The target was a DRBM domain-containing protein from Cantharellales.

Target sequence: MPGTGRTYSAHVFGGYSRQLNNYIQSTRGRHTITWEEYPSGELHRLIWTVVIRVDGYPYGSGADYRKNIARDQAAMIALMTLGVIPVQYPY

Starting antibody Fv, numbered sequentially along each chain: VH: QVQLVQSGAEVKKPGASVKVSCKASGYTDPGSRSTWVRQAPGQGLEWMGWIIFGIGFTNYAQRLQGRVTMTTDTSTSTAYMELRSLRSDDTAVYYCARVRADSFGSFNFVFDPWGQGTLVTVSS VL: DIQMTQSPSSLSASVGDRVTITCRASQSVKNYLNWYQQKPGKAPKLLISAASTLQSGVPSRFSGSGSGTDFTLTISSLQPDDFATYYCQQNRNPPSTFGQGTKLEIK

Co-folded model of the target and the binder:
């Protein structure tokens, strides 16, 4: 449904999602990461938008029909924003 | 070295809108952030928000929420900032800048480089 | 919003002087504090990040210190090129906010 979003302060599991979470945990609570997930479009074809914030600032986002892909894309962008991985084309 | 070149000065009446462009030399990667900062004549700097280039996700200063729209065009490596419902106190030089981590892996960010600035004058 | 207050708002100094500019945050910004220099008609230029990290190409006479709410920019021996307006910026929490600026003029 358009305009509906959820904010998660949560552990995220996936390749880039796991890498980002591990990196944040290495700061031992100095930084807060949150994940926001917004479905949009028709119920049969929902598009998920995921936004990652660190200390309230957006660091990455992704969008896909598959929520896990959107999350991993957002995490990849966040890692590139941080300079933890080289800048590269998402997925 | 990325260089940012902004569109030329604008004169507008109250109630109108303005759209300022900011073209980067070379390719702009996904995940780069473009930010906008304005400076009224003789005044300090006010952060307006940022947009993640290519992806289009925005974070606006609350004071401007509802009046500002930031967009990007990846094919031309250009960021845009539109400010609507202009008032005389929107008269300012509008700067674009890139946002980067201050060092590898840092969560602290800095604005570097900056565009040359675009004067927007709002007068009746 | 986190308010950043600079002191003084302006000062006059001579070449060779030691200059200190302060920046106070209304709540802790940890070390998420940057300093910029701006000359008339030009865009700001980044000098110092993370309270104390001198940026490449910035003369070593510039230094920054502080953490939490109180920060200082120091110019150890003022040169003609240093007459400008200086801004602190916090990035701890949105919105990013700047101090009102400190104008440094030739005495």
């Amino acid at each position: 449904m358009p305009g509906t979003g959820r904010t998660y302060s949560a552990h995220v599991f996936g390749g880039y999602s796991r890498q980002l979470n591990n990196y944040i945990q290495s700061t031992r609570g100095r930084h807060t990461i949150t994940w926001e997930e917004y479905p949009s479009g028709e119920l049969h074809r929902l598009i998920w938008t995921v936004v990652i914030r660190v200390d309230g600032y957006p660091y990455g986002s992704g969008a896909d029909y598959r929520k896990n892909i959107a999350r991993d894309q957002a995490a990849m962008i966040a890692l590139m924003t941080l300079g933890v991985i080289p800048v590269q084309y998402p997925y | 070295q990325v260089q940012l070149v902004q569109s030329g000065a604008e004169v507008k009446k109250p109630g109108a809108s303005v759209k300022v462009s900011c073209k980067a030399s070379g390719y702009t990667d996904p995940g780069s952030r473009s930010t906008w900062v304005r400076q009224a004549p003789g005044q300090g700097l006010e952060w307006m928000g940022w947009i993640i280039f290519g992806i289009g996700f925005t974070n606006y200063a609350q004071r401007l929420q509802g009046r500002v729209t930031m967009t990007t065009d990846t094919s031309t490596s250009t960021a845009y900032m539109e400010l609507r419902s202009l008032r005389s106190d929107d008269t300012a030089v509008y700067y674009c800048a890139r946002v980067r981590a201050d060092s590898f892996g840092s969560f602290n960010f800095v604005f570097d480089p900056w565009g040359q600035g675009t004067l927007v004058t709002v007068s009746s | 919003d986190i308010q950043m207050t600079q002191s003084p708002s302006s000062l006059s100094a001579s070449v060779g002087d030691r200059v200190t500019i302060t920046c106070r945050a209304s709540q802790s910004v940890k070390n998420y504090l940057n300093w910029y220099q701006q000359k008339p008609g030009k865009a700001p230029k980044l000098l110092i990040s993370a309270a104390s990290t001198l940026q490449s190409g910035v003369p070593s006479r510039f230094s920054g210190s502080g953490s939490g709410t109180d920060f200082t920019l120091t110019i150890s021996s003022l040169q003609p090129d240093d007459f400008a307006t200086y801004y602190c910026q916090q990035n701890r929490n949105p919105p990013s906010t700047f101090g009102q600026g400190t104008k440094l003029e030739i005495k």

All structures and binding changes were computational predictions, not laboratory measurements.

Trial 1 combined VH D29I/N59I with VL N93F. VH Asp29 had no stable contact, VH Asn59 lay against target Pro58, and the VL Asn93 backbone hydrogen-bonded to target Tyr57. The combination was predicted to be neutral for binding, so the starting design remained the incumbent. VH Ile29 stayed unengaged and VH Ile59 still met Pro58. VL Phe93 kept the backbone bond and added packing on target Asp55, perhaps offset by the loss of VL Arg92's salt bridge to that aspartate.

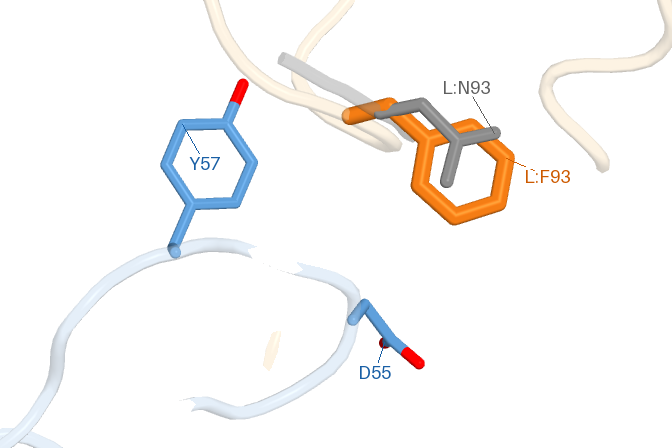
VL N93F beside target Asp55 and Tyr57, with the old side chain gray, the new one orange and the target blue. These views use one predicted model apiece and draw its polar contacts as dashes; some don't hold up in repeat predictions, and the text doesn't count them.

Trial 2 introduced VH N59D/S106V and VL N91D. VH Asn59 touched target Pro58, while VH Ser106 and VL Asn91 grazed target Tyr23 and Tyr57, respectively. This binder underperformed the incumbent in predicted binding and was dropped. It could not be placed reliably, leaving the cause unresolved.

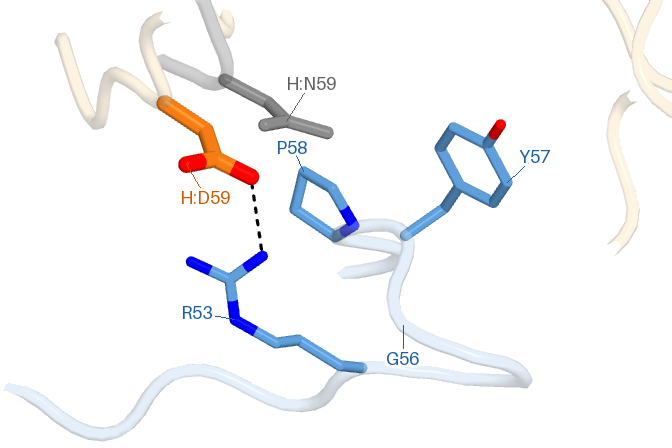
VH N59D near target Arg53, Tyr57 and Pro58.

Trial 3 tested VH I52L/F57I and VL K30D. In CDR-H2, Ile52 brushed target Tyr59 and Ile77, and Phe57 covered target Pro58 and Ser61. VL Lys30 hydrogen-bonded to the backbone of target Arg30. The modelled grip tightened, making this the incumbent. VH Leu52 settled against target Tyr59, VH Ile57 met target Val51 and Ser61, and VH Phe107 gained target Thr27. VL Asp30 only grazed Arg30. Better aliphatic packing against the target's strands may have outweighed the lost bond.

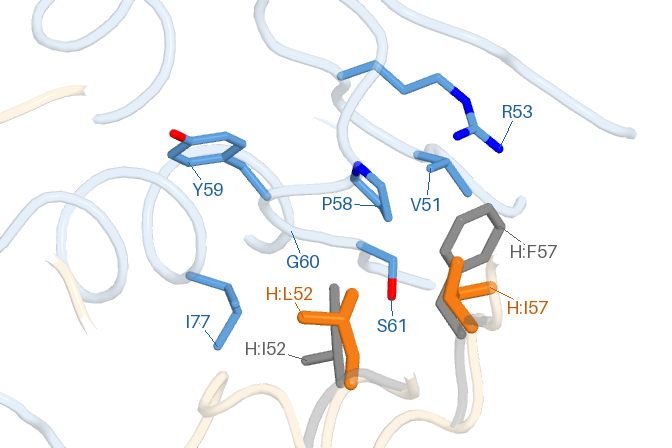
VH I52L/F57I near target Val51, Pro58, Tyr59, Ser61 and Ile77.

Trial 4 paired VH F107W with VL Y32A/N91P. Phe107, in CDR-H3, nestled among target Tyr23, Ile24, Thr27, His31, Val54 and Leu82. VL Tyr32 packed against and hydrogen-bonded to target His31, and the VL Asn91 backbone bonded to target Tyr57. The edits were predicted to be strongly detrimental and were discarded. No dependable pose emerged. Tryptophan may have overfilled the largely hydrophobic pocket, but alanine also removed a ring and proline restricted the backbone.

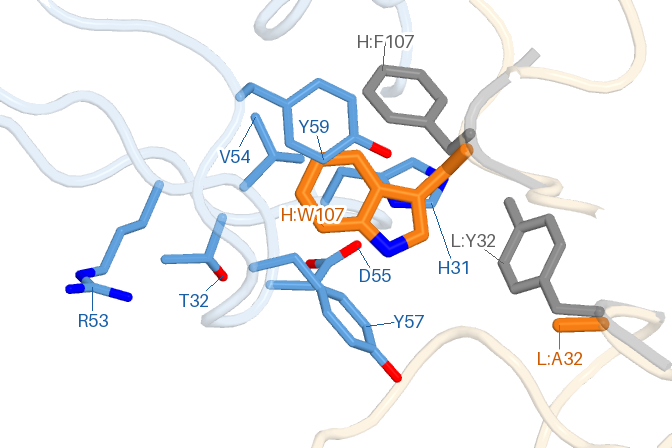
VH F107W and VL Y32A overlaid on the incumbent's pose, near target His31, Val54 and Tyr57.

Trial 5 made VH I57V/A101G/F107Q. VH Ile57 contacted target Val51 and Ser61, VH Ala101 skimmed target Thr81 and Leu82, and VH Phe107 filled its pocket. The resulting binder fell far below the incumbent in predicted binding. Its placement was uncertain. Polar glutamine plausibly suited the pocket poorly, although the other edits also removed nonpolar surface.

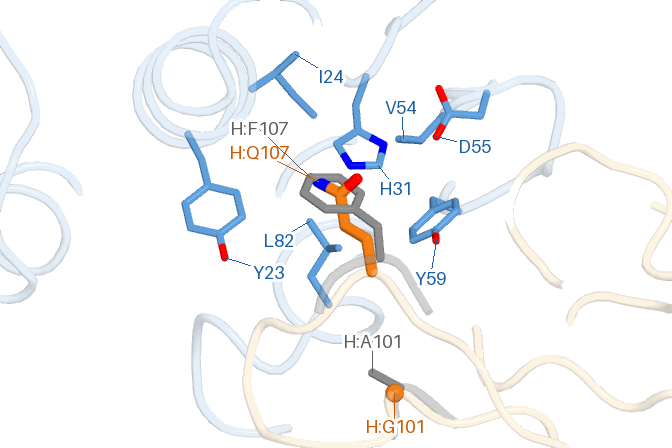
VH A101G/F107Q overlaid on the incumbent's pose, near target Tyr23, Ile24, Val54 and Leu82.

Trial 6 joined VH P30I to VL Y32S/N91F. Pro30, in CDR-H1, rested on target Val87, Tyr89 and Pro90. VL Tyr32 held target His31, and VL Asn91 bonded to target Tyr57. The computed grip neither tightened nor loosened, and the incumbent stayed. VH Ile30 retained only Tyr89, VL Ser32 disengaged, and VH Phe109 moved from target Tyr57 to Tyr59. VL Phe91 preserved the backbone bond and added packing against Tyr57, possibly compensating.

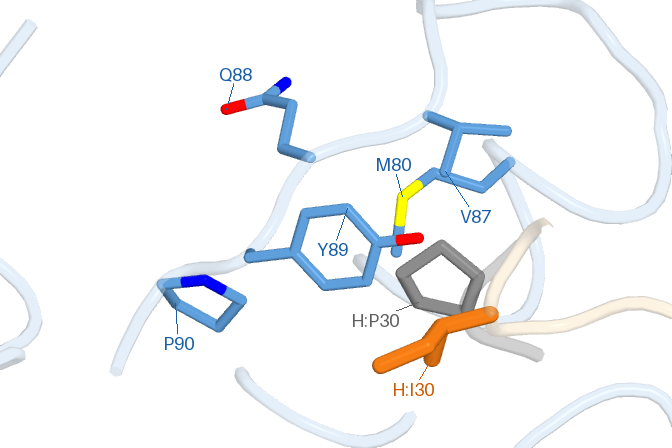
VH P30I beside target Val87, Tyr89 and Pro90.

Trial 7 applied VH P30G/G31D/G54Y. VH Pro30 lay on the target's C-terminal loop, the VH Gly31 backbone hydrogen-bonded to target Thr81, and VH Gly54 had no lasting contact. The set was predicted to benefit binding and became the incumbent. VH Gly30 and Asp31 made only glancing contacts, whereas VH Tyr54 reached target Tyr89 and Tyr91. Aromatic packing from CDR-H2 may have more than replaced what CDR-H1 gave up.

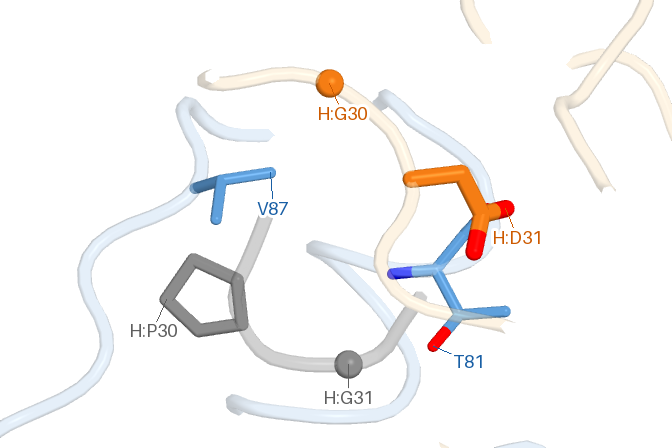
VH P30G/G31D near target Thr81 and Val87, with the previous binder overlaid on the new pose.

Trial 8 was VH S106I, at a CDR-H3 serine that lightly touched target Tyr23 and Leu82. This binder badly underperformed the incumbent in predicted binding and was set aside. As with the valine variant in trial 2, no convincing pose was found. A β-branched side chain may have crowded the target or distorted the loop beside VH Phe107.

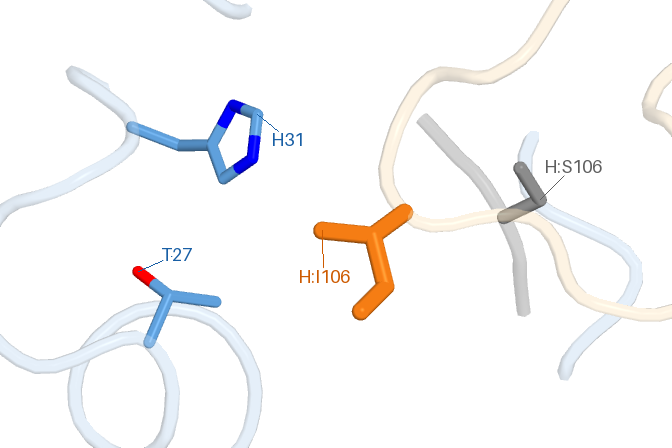
VH S106I overlaid on the incumbent's pose, near target Thr27 and His31.

Trial 9 was VL S96V, at a CDR-L3 serine that just reached target Tyr57. The predicted grip tightened, and the edit was carried forward. VL Val96 packed against Tyr57, suggesting that a small hydrophobic group complemented the ring better than a hydroxyl did.

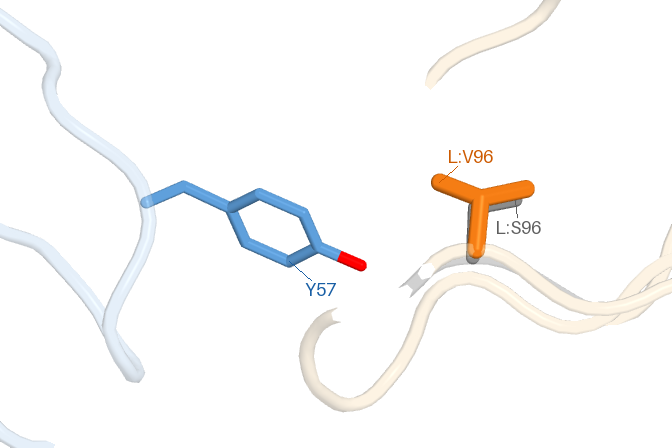
VL S96V beside target Tyr57.

Trial 10 examined VH T28N/I55Y/A101I. VH Thr28 had no persistent contact, VH Ile55 touched target Ile77 and Tyr89, and VH Ala101 skimmed target Thr81 and Leu82. Together the edits were expected to benefit binding, giving a new incumbent. VH Asn28 remained unengaged. VH Tyr55 spanned target Ile77, Met80 and Pro90 and hydrogen-bonded to the target Gln88 backbone, while VH Ile101 packed on Leu82. Fuller coverage of this hydrophobic helix probably helped, despite some lost strand contacts elsewhere in CDR-H2.

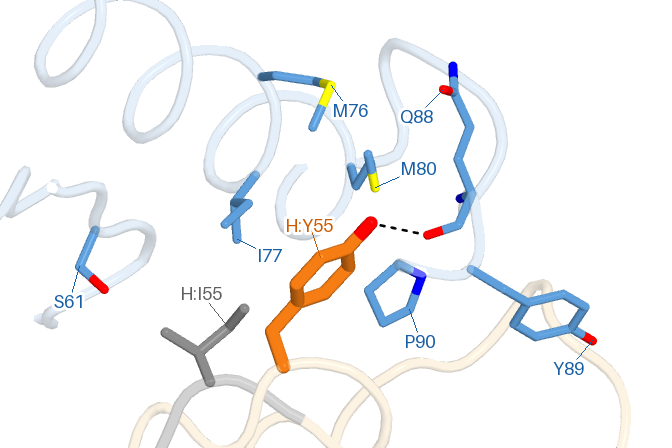
VH I55Y among target Ile77, Met80, Gln88 and Pro90.

Trial 11 combined VH D29N/I101F with VL R92W. VH Asp29 lacked a steady partner, and VH Ile101 touched target Leu82. VL Arg92 formed a salt bridge with target Asp55 and bonded to the target Arg30 backbone. This binder trailed the incumbent by a wide margin in predicted binding. Its pose was unresolved. Tryptophan could not supply arginine's charge, and phenylalanine may have been too bulky beside Leu82.

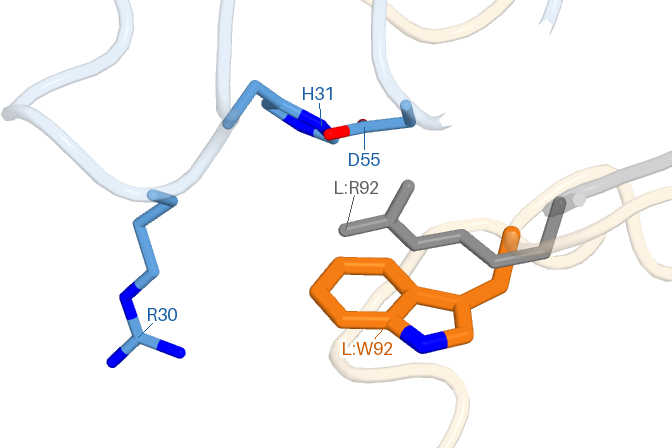
VL R92W near target Arg30, His31 and Asp55.

Trial 12 introduced VH N59D/F107L/F109L. VH Asn59 touched target Pro58, VH Phe107 occupied its pocket, and VH Phe109 leaned on target Tyr57. The modelled grip loosened sharply, so the incumbent stood. VH Asp59 and Leu109 kept their partners, but VH Leu107 reached only target His31 and Leu82. VH Tyr55 also lost target Met80, and VH Phe104 lost target Val84. An underfilled pocket was a plausible cause, though not an isolated one.

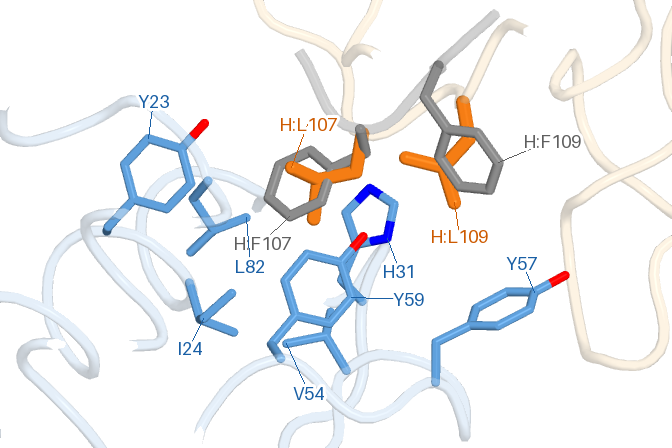
VH F107L/F109L near target Tyr23, His31, Tyr57 and Leu82.

Trial 13 tested VH W50L/G105W and VL P94R. VH Trp50 contacted target Tyr57 and Tyr59, the VH Gly105 backbone bonded to target Tyr23, and VL Pro94 sat against target Gly56 and Tyr57. The edits were predicted to be highly detrimental and were not kept. No reliable complex emerged. Reduced aromatic packing, or crowding where glycine and proline had fitted, could have been responsible.

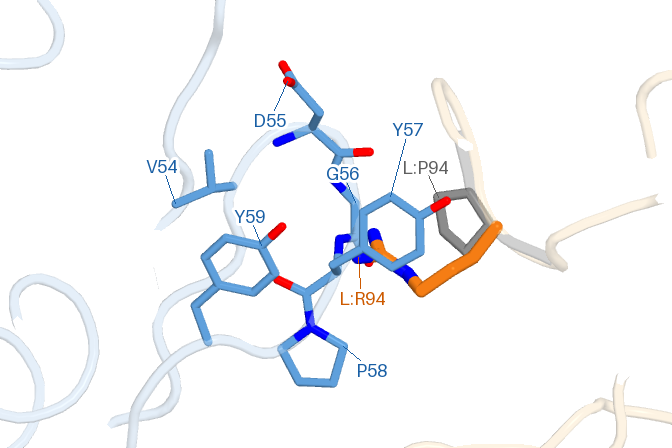
VL P94R overlaid on the incumbent's pose, near target Gly56 and Tyr57.

Trial 14 paired VH Y54L/F109M with VL Y32T. VH Tyr54 packed on target Val87 and Tyr89, also hydrogen-bonding to the latter. VH Phe109 touched target Tyr57, and VL Tyr32 held target His31. This binder greatly underperformed the incumbent in predicted binding and lacked a trustworthy pose. Since trial 6 had tolerated losing VL Tyr32, the VH edits or the combined loss of aromatic rings seemed likelier causes.

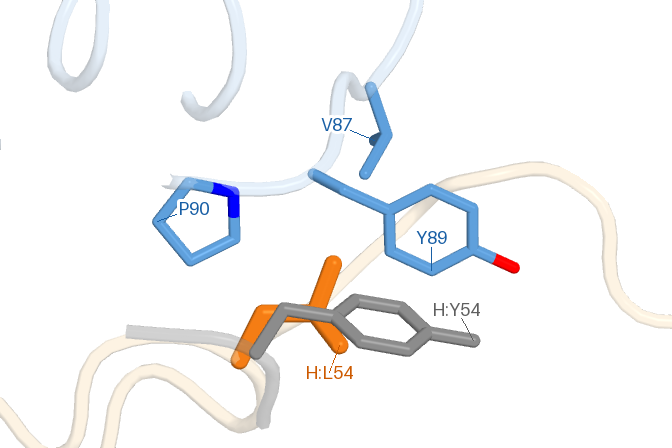
VH Y54L near target Val87, Tyr89 and Pro90.

Trial 15 made VH R33Q and VL N91M/N93Y. VH Arg33 lay against target Thr81. Both VL asparagines bonded through their backbones to target Tyr57, and VL Asn93 also bonded to the target Asp55 backbone. The computed grip loosened greatly, and the edits were dropped. The Tyr57 bonds survived, but VL Tyr93 traded its Asp55 bond for packing, and VH Gln33 only brushed target Pro58 and Thr81. The binder shifted, pulling VH Tyr54 off target Val87 and Tyr89, which new CDR-H3 contacts apparently failed to offset.

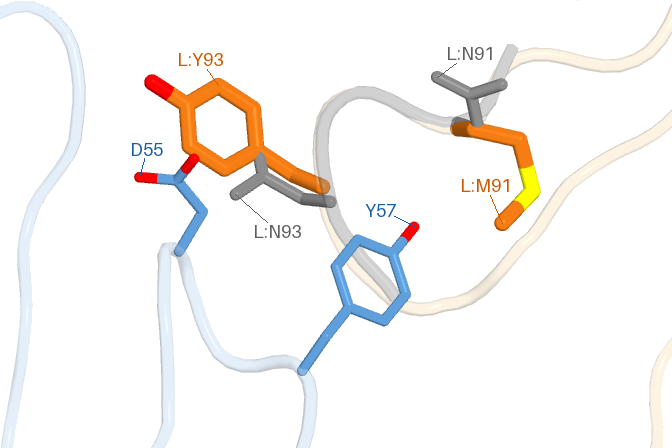
VL N91M/N93Y beside target Asp55 and Tyr57.

The best design came from trial 10 and carried VH T28N/P30G/G31D/I52L/G54Y/I55Y/F57I/A101I and VL K30D/S96V. It was predicted to bind far better than the start, with moderate confidence in the modelled interface.

Final sequence: VH: QVQLVQSGAEVKKPGASVKVSCKASGYNDGDSRSTWVRQAPGQGLEWMGWILFYYGITNYAQRLQGRVTMTTDTSTSTAYMELRSLRSDDTAVYYCARVRIDSFGSFNFVFDPWGQGTLVTVSS VL: DIQMTQSPSSLSASVGDRVTITCRASQSVDNYLNWYQQKPGKAPKLLISAASTLQSGVPSRFSGSGSGTDFTLTISSLQPDDFATYYCQQNRNPPVTFGQGTKLEIK

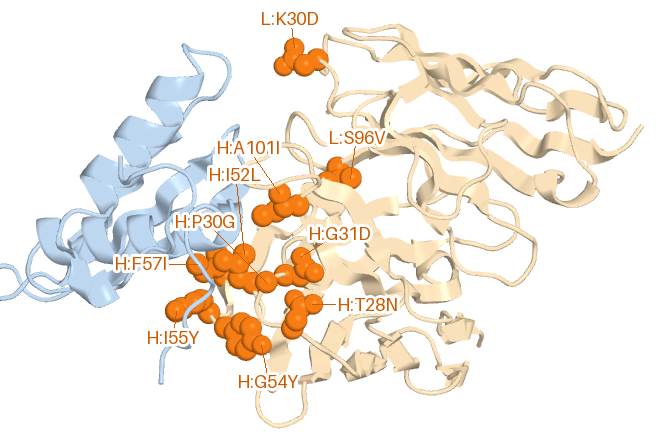
The final complex, with the target pale blue, the binder pale orange and changed side chains as orange spheres.

Overall, the predictions favored phenylalanine at VH 107 for the pocket around target Tyr23, Ile24, Val54 and Leu82, preceded by compact VH Gly105 and Ser106. They favored surrounding target Tyr57 with aromatic VH Trp50 and Phe109, small nonpolar VL Pro94 and Val96, and backbone bonds from VL 91 and 93. Tyrosines at VH 54 and 55 suited the target's C-terminal loop and adjoining helix, isoleucines suited VH 57 and 101, and positively charged VL Arg92 complemented target Asp55.

The predictions argued against isoleucine at VH 106 and, less directly, against replacing VH Phe107, removing the VL Arg92 charge or stripping several aromatic contacts at once. Only VH S106I and VL S96V were tested alone, so the other preferences remained inferences from combined edits.